User: The target is antibiotic biosynthesis monooxygenase from Rhodobacterales.

Target sequence: MIYLVAMHRAHPGCEGVLKQSLVALIAPTRAEAGCIRYELHEARGHPGRFLFYEVWETQAHLDAHAASAHLAAYNETSRDWIAATELLPLDFVA

Starting minibinder sequence: MKTKKDVERVVEEYREEFERKGYTNVKIKAIPYFYSHKGKDALDIFLSIAYIDNGEERRAYKMIFL

Folding the sequences together gives this model.
């Protein structure tokens, strides 16, 4: 099991368009082999600060996601709207 | 123009940084995406970095936009 958090922060004024682009990733990503969980949150009180909680069966499945056409298209479209991205691998504790 | 040499340079920079922090057994997989953005060459790189820190197996992920 691979657990990670992907955090994205929109540039000011890009919050809505980034949100729409992130939402559009959900259906195609959940259809990928080995996608166990793919959930989007926006930080309460902080519009444009988004978080994906992701669980993948194996590292190979996450690598295939990183190489997917829908993620490549999202990155290409959204590149100018994103002020920061951070990927945080997690250990399961409890 | 973005090329495979740019990917290799980024991989080596991260390897050197991780080794400088005292991590060992550093293994890096890079997944590049080359495209045109606003008439200029662009390169997105997803890095998956496996390493050992104090005898524990660890992993880091990086997303680089060039």
């Amino acid at each position: 099991m691979i657990y990670l958090v992907a955090m994205h922060r929109a540039h000011p004024g890009c919050e809505g368009v980034l949100k729409q682009s992130l939402v559009a990733l959900i259906a195609p990503t959940r259809a990928e082999a080995g996608c166990i969980r793919y959930e989007l949150h926006e930080a309460r009180g902080h519009p444009g600060r988004f978080l994906f909680y992701e669980v993948w069966e194996t590292q190979a499945h996450l690598d295939a996601h990183a190489a997917s056409a829908h993620l490549a298209a999202y990155n290409e479209t959204s590149r100018d709207w994103i002020a920061a991205t951070e990927l945080l691998p997690l250990d399961f504790v409890a | 123009m973005k090329t495979k040499k740019d990917v290799e340079r980024v991989v080596e920079e991260y390897r050197e940084e991780f080794e400088r922090k005292g991590y060992t057994n550093v293994k890096i997989k890079a997944i590049p995406y080359f495209y045109s953005h606003k008439g200029k060459d662009a390169l997105d790189i997803f890095l998956s970095i496996a390493y050992i820190d104090n005898g524990e197996e660890r992993r880091a992920y990086k997303m680089i936009f060039l």

All structures and binding changes here are computational predictions, not measurements. What happens in the first round, with methionine in place of the binder's Phe65?

Advisor: The mutation is computed to be favorable and becomes the baseline. On the binder's third strand, phenylalanine rests against the target's Asn75, whereas methionine lies against its Arg79. A flexible, unbranched chain may follow this helical surface more easily than a rigid ring.

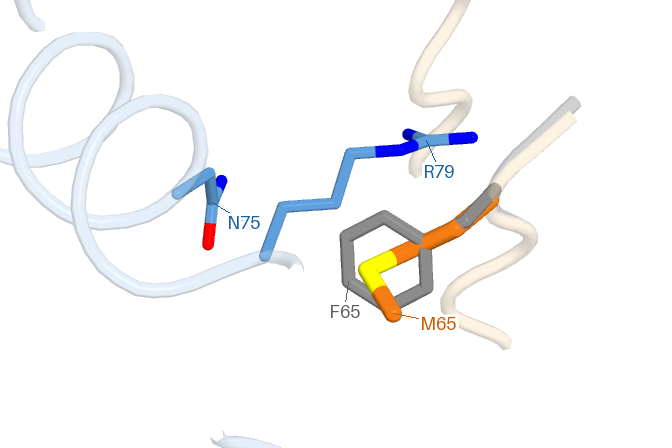
Methionine (orange) in place of the binder's Phe65 (gray), with the target's Asn75 and Arg79 in blue. In every panel, a dashed line is a polar contact in that particular model; the description keeps to bonds found in a majority of the models.

User: What about arginine in place of Tyr33, on the first strand?

Advisor: Predicted affinity increases, and Arg33 joins the baseline. Both side chains touch the target's Ala72, but tyrosine's hydrogen bond to target Glu76 becomes a salt bridge. Positive charge near that acid plausibly helps, even though binder Ile31 loses contact with target Ala66.

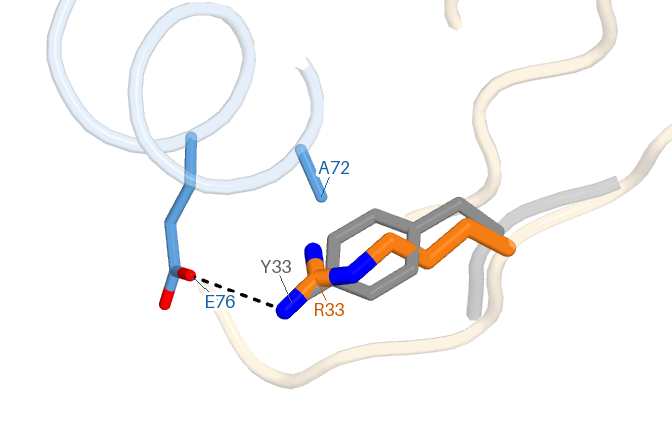
Arginine in place of Tyr33, with the target's Ala72 and Glu76.

User: And serine in place of that Arg33?

Advisor: This is a predicted loss, so arginine stays. Serine only grazes the target's Ala72, and the salt bridge to its Glu76 disappears. The side chain is probably too short to span the gap to the helix.

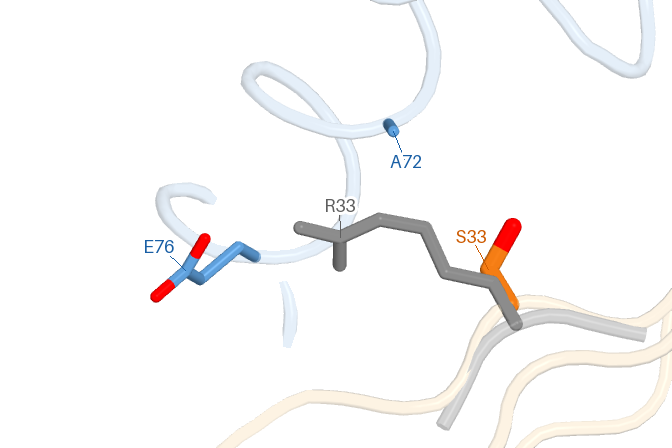
Serine in place of Arg33, with the target's Ala72 and Glu76.

User: How does leucine in place of Arg33 fare?

Advisor: Predicted affinity decreases sharply. Leucine keeps contact with the target's Ala72 but offers its Glu76 no polar partner, unlike arginine or tyrosine. The position seems to need both length and a polar tip, though the contacts do not explain why leucine costs more than serine.

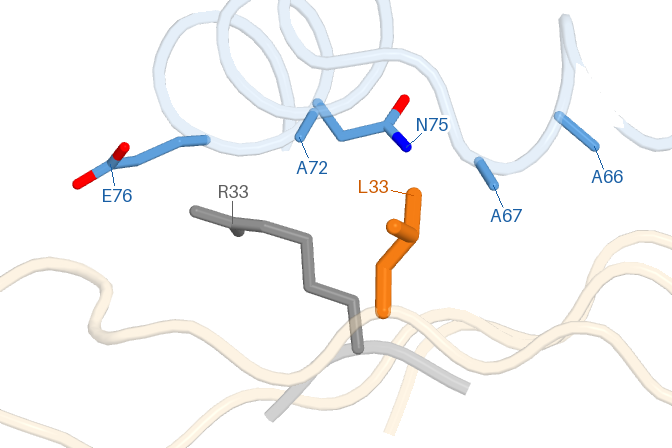
Leucine in place of Arg33, with the target's Ala66, Ala67, Ala72, Asn75 and Glu76.

User: What does glutamine in place of Asp44 do on the second strand?

Advisor: It is computed to be unfavorable. Aspartate forms a salt bridge with the target's Arg79, while glutamine instead touches and hydrogen bonds to target Asn75. The neutral amide apparently cannot make up for the missing charge pair, and the baseline keeps Asp44.

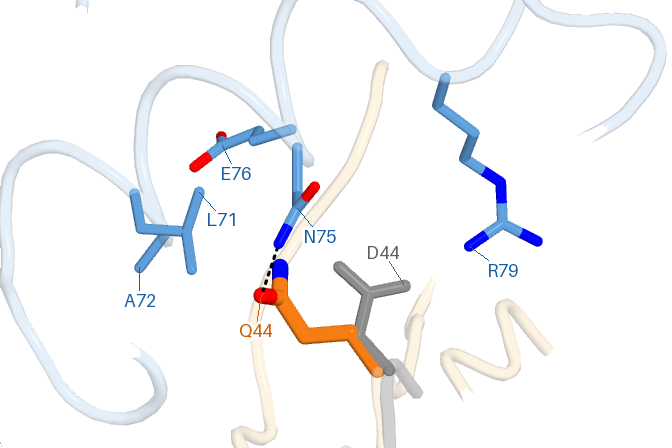
Glutamine in place of Asp44, with the target's Leu71, Ala72, Asn75, Glu76 and Arg79.

User: Next door, what about phenylalanine in place of Leu43?

Advisor: The round gives a predicted loss. Leucine hardly reaches the target's Arg79, and with phenylalanine a backbone hydrogen bond forms to it. However, binder Asp44 loses its salt bridge to that same arginine, which may outweigh the new bond.

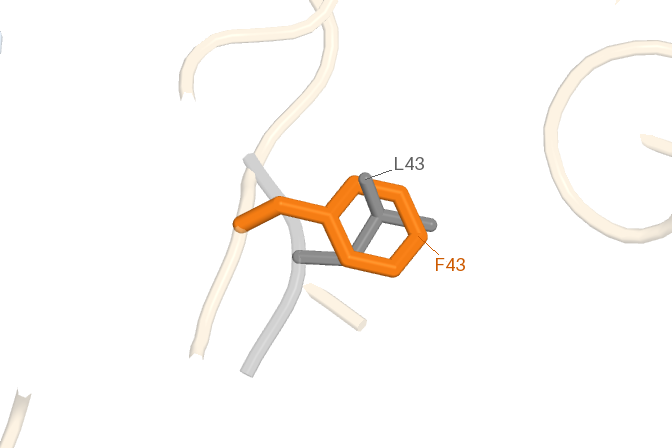
Phenylalanine in place of Leu43, with no target residue near enough to show.

User: What follows from leucine in place of Phe46?

Advisor: A large predicted loss follows. From the second strand, phenylalanine spans the target's helical Ala66 and its strand residue Leu87, while leucine reaches only Ala66. The broad ring probably fills a hydrophobic space between helix and sheet that the smaller side chain leaves partly empty.

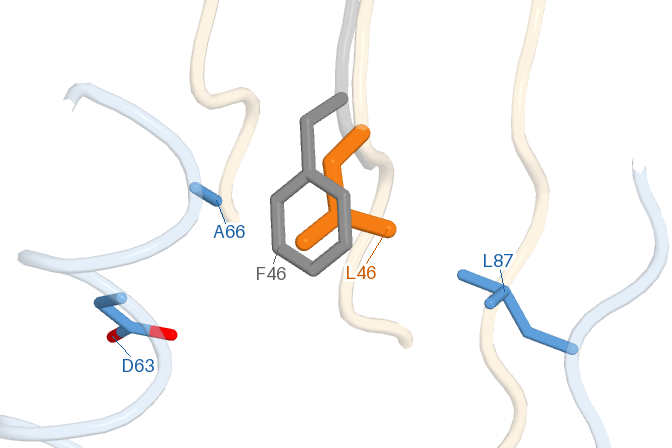
Leucine in place of Phe46, with the target's Asp63, Ala66 and Leu87.

User: And asparagine in place of Tyr61, on the third strand?

Advisor: That is computed to be strongly unfavorable. Tyrosine nestles among the target's Leu4, Gln59, Leu62, Leu87 and Pro89, and hydrogen bonds to Gln59. Asparagine retains only Leu87 and Pro89. A small polar group seems poorly suited to covering this mostly hydrophobic patch.

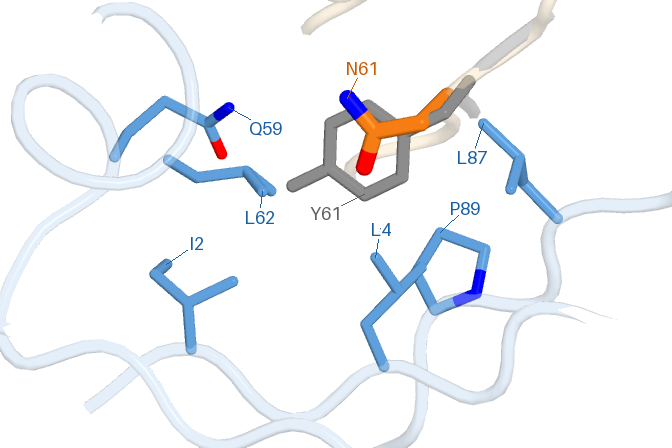
Asparagine in place of Tyr61, with the target's Ile2, Leu4, Gln59, Leu62, Leu87 and Pro89.

User: How about leucine in place of Ala60?

Advisor: Predicted affinity decreases, so alanine remains. Leucine settles against the target's Pro89, which alanine only brushes, but binder Lys29 loses its close packing with target Asp63. The added bulk may shift how the binder sits, trading one contact for another.

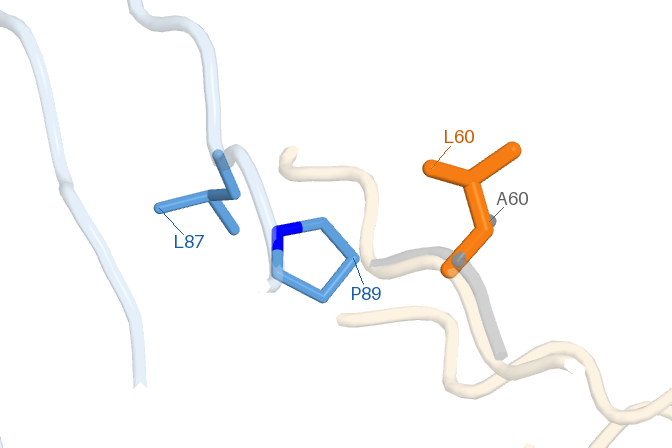
Leucine in place of Ala60, with the target's Leu87 and Pro89.

User: What happens with glutamine in place of the binder's Met63?

Advisor: This is a predicted gain, and Gln63 enters the baseline alongside Arg33 and Met65. Methionine only skims the target's Asn75, Thr85 and Leu87, whereas glutamine sits against Thr85 and Leu87, perhaps suiting that partly polar strand surface. Elsewhere, binder Arg33 gains a hydrogen bond to the backbone of target Ala66, and binder Arg59 lets go of target Gln59, so the effect may extend beyond the mutated site.

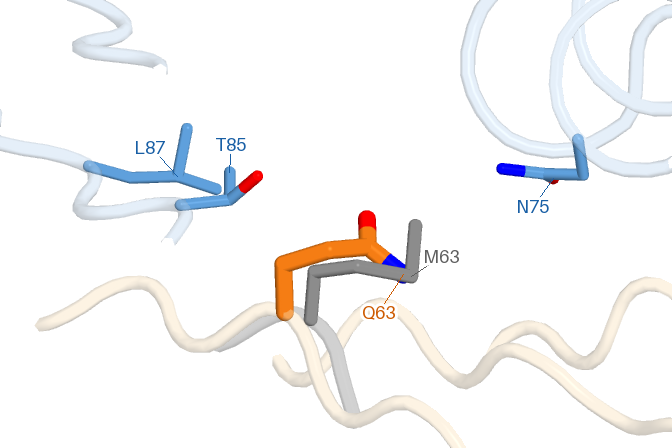
Glutamine in place of Met63, with the target's Asn75, Thr85 and Leu87.

User: What about valine in place of Ala42?

Advisor: It is computed to be unfavorable. Either residue touches the target's Arg79 from the second strand, so the local contact offers little explanation. Binder Arg33 loses its hold on target Ala66 and Leu71, which may reflect a shift caused by the larger side chain.

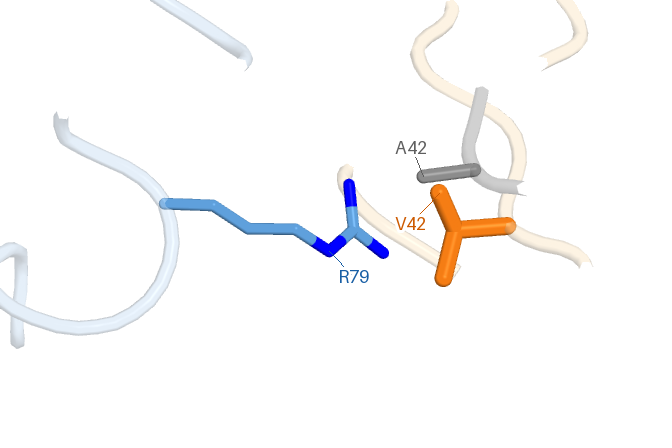
Valine in place of Ala42, with the target's Arg79.

User: And proline in place of Lys38, in the loop after the first strand?

Advisor: Predicted affinity decreases greatly. Lysine makes a salt bridge with the target's Asp80, while proline has no lasting contact with the target. Besides removing the charge, proline restricts the backbone and may distort the loop.

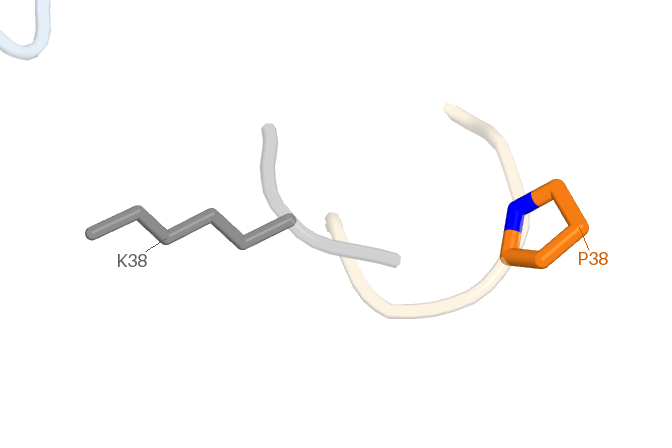
Proline in place of Lys38, with the old binder overlaid on the new pose and no target residue near enough to show.

User: What does tryptophan in place of Met65 do?

Advisor: It brings a predicted loss. Tryptophan keeps methionine's contact with the target's Arg79 and adds its Asn75 and Ile82. Meanwhile, binder Arg33 leaves target Ala66 and Leu71 for Glu76. The bulky ring may touch more surface while fitting the whole interface less well.

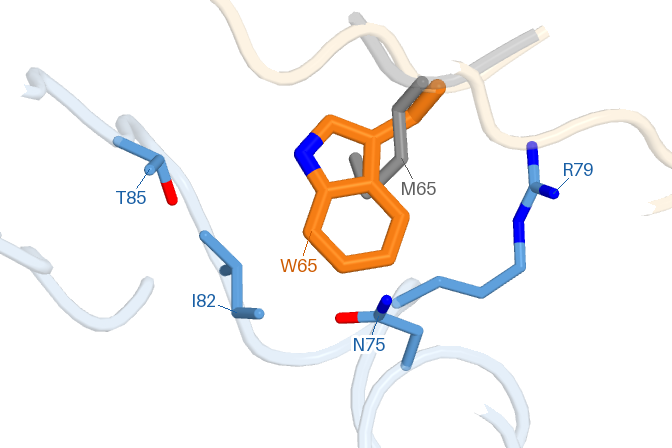
Tryptophan in place of Met65, with the target's Asn75, Arg79, Ile82 and Thr85.

User: And valine in place of Met65?

Advisor: Valine is also computed to be unfavorable. It still meets the target's Arg79, and binder Arg33 moves much as it does with tryptophan. Since methionine outperforms phenylalanine, tryptophan and valine in these predictions, flexibility seems to matter more here than size alone.

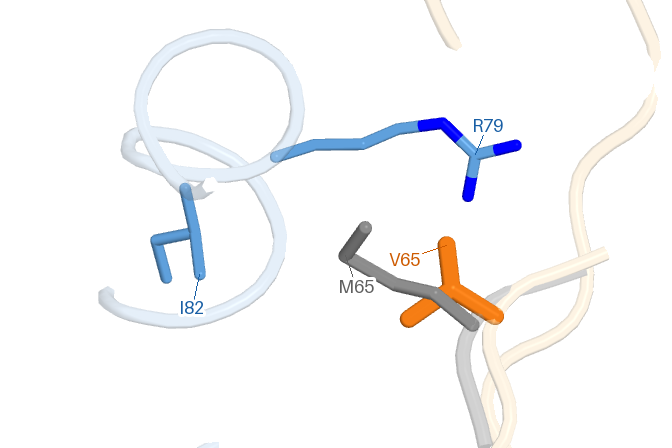
Valine in place of Met65, with the target's Arg79 and Ile82.

User: How does histidine in place of Ser36 fare?

Advisor: Predicted affinity is essentially unchanged, and the baseline keeps serine. Both residues make only glancing contact with the target's Glu76. Neighboring side chains on a strand point in opposite directions, so this one probably faces away from the interface.

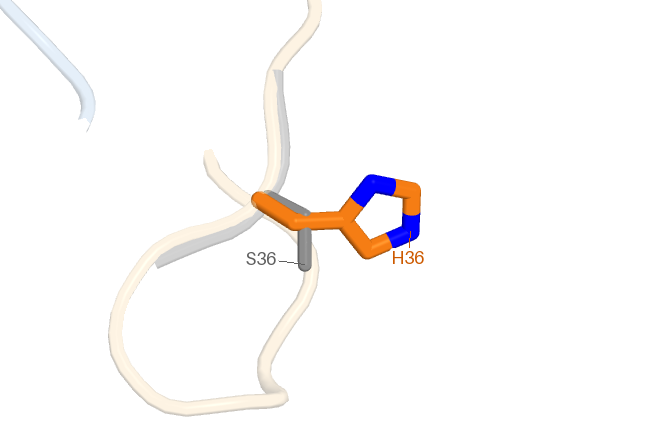
Histidine in place of Ser36, with no target residue near enough to show.

User: What about tyrosine in place of Lys38?

Advisor: The result is a predicted loss. The salt bridge to the target's Asp80 gives way to a faint touch. Tyrosine and proline both remove the positive charge, which suggests that it matters, while proline's steeper cost may come from its backbone constraint.

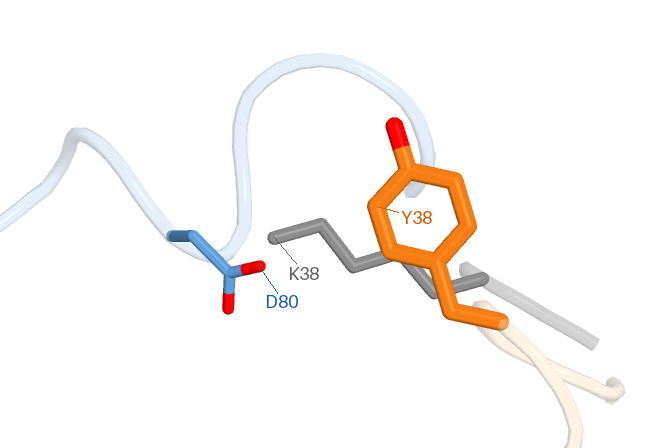
Tyrosine in place of Lys38, with the target's Asp80.

User: What happens with arginine in place of His37?

Advisor: Predicted affinity decreases. Both residues hydrogen bond to the backbone of the target's Glu76 and lean on its Arg79. Histidine also fits against target Asp80 and hydrogen bonds to it, whereas arginine forms a salt bridge there. The compact ring may fit better, especially as binder Lys38 already supplies a countercharge.

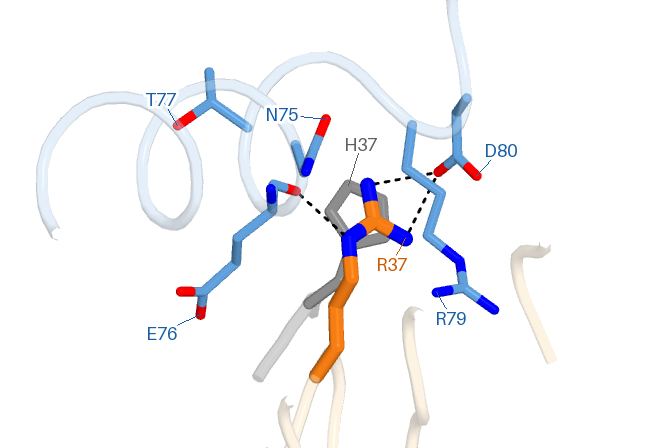
Arginine in place of His37, with the target's Asn75, Glu76, Thr77, Arg79 and Asp80.

User: And tyrosine in place of Ala42?

Advisor: This mutation is computed to be unfavorable. Tyrosine lies against the target's Arg79, as alanine does, without finding a new partner, and binder Arg33 loses packing with target Ala66. Together with the valine result, this suggests that a small residue suits the position.

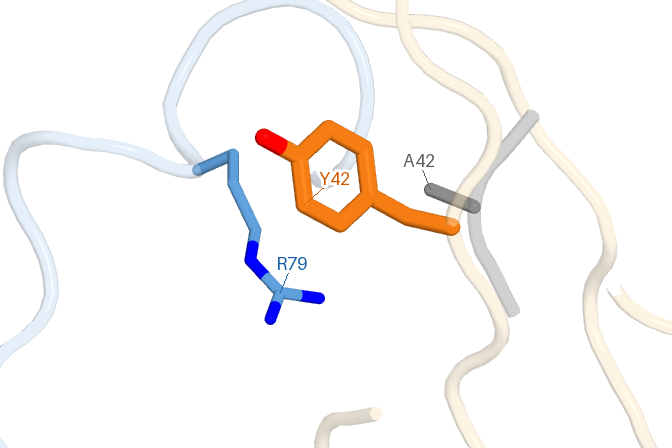
Tyrosine in place of Ala42, with the target's Arg79.

User: Which design is best overall?

Advisor: It carries methionine in place of Phe65, arginine in place of Tyr33 and glutamine in place of Met63. Together they give a large predicted gain over the start, with a confidently modelled interface.

Final sequence: MKTKKDVERVVEEYREEFERKGYTNVKIKAIPRFYSHKGKDALDIFLSIAYIDNGEERRAYKQIML

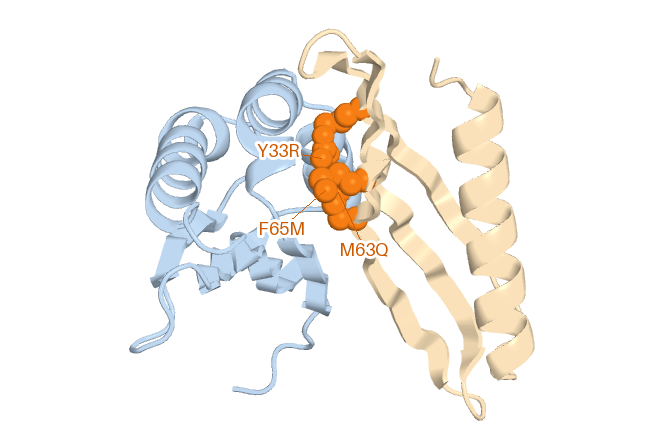
The final complex, with the target in pale blue, the binder in pale orange and the side chains that differ from the start as orange spheres.

User: What does this target want from a binder?

Advisor: The predictions favor aromatic rings over its hydrophobic patch: binder Phe46 against target Leu62, Ala66 and Leu87, and binder Tyr61 against target Leu4, Leu62, Leu87 and Pro89. Beside them, glutamine at binder position 63 suits target Thr85 and Leu87.

Along the target's helices, they favor well-matched polar partners. Binder Asp44 pairs with target Arg79, while binder His37 and Lys38 engage target Asp80. Binder position 33 does best with a long, positive arginine, which can reach target Glu76, although in the final model it hydrogen bonds to Asn75 and the Ala66 backbone. Near target Arg79, the binder fares best with flexible methionine at 65 and small alanine at 42. Binder Lys29, Ile31, Tyr35 and Leu66 also make contacts, but no round tests them.

The predictions argue against shrinking the aromatics at binder positions 46 and 61, removing the charges at 33, 38 or 44, exchanging His37 for arginine, or adding bulk at 42, 43 or 60, even when a new contact appears.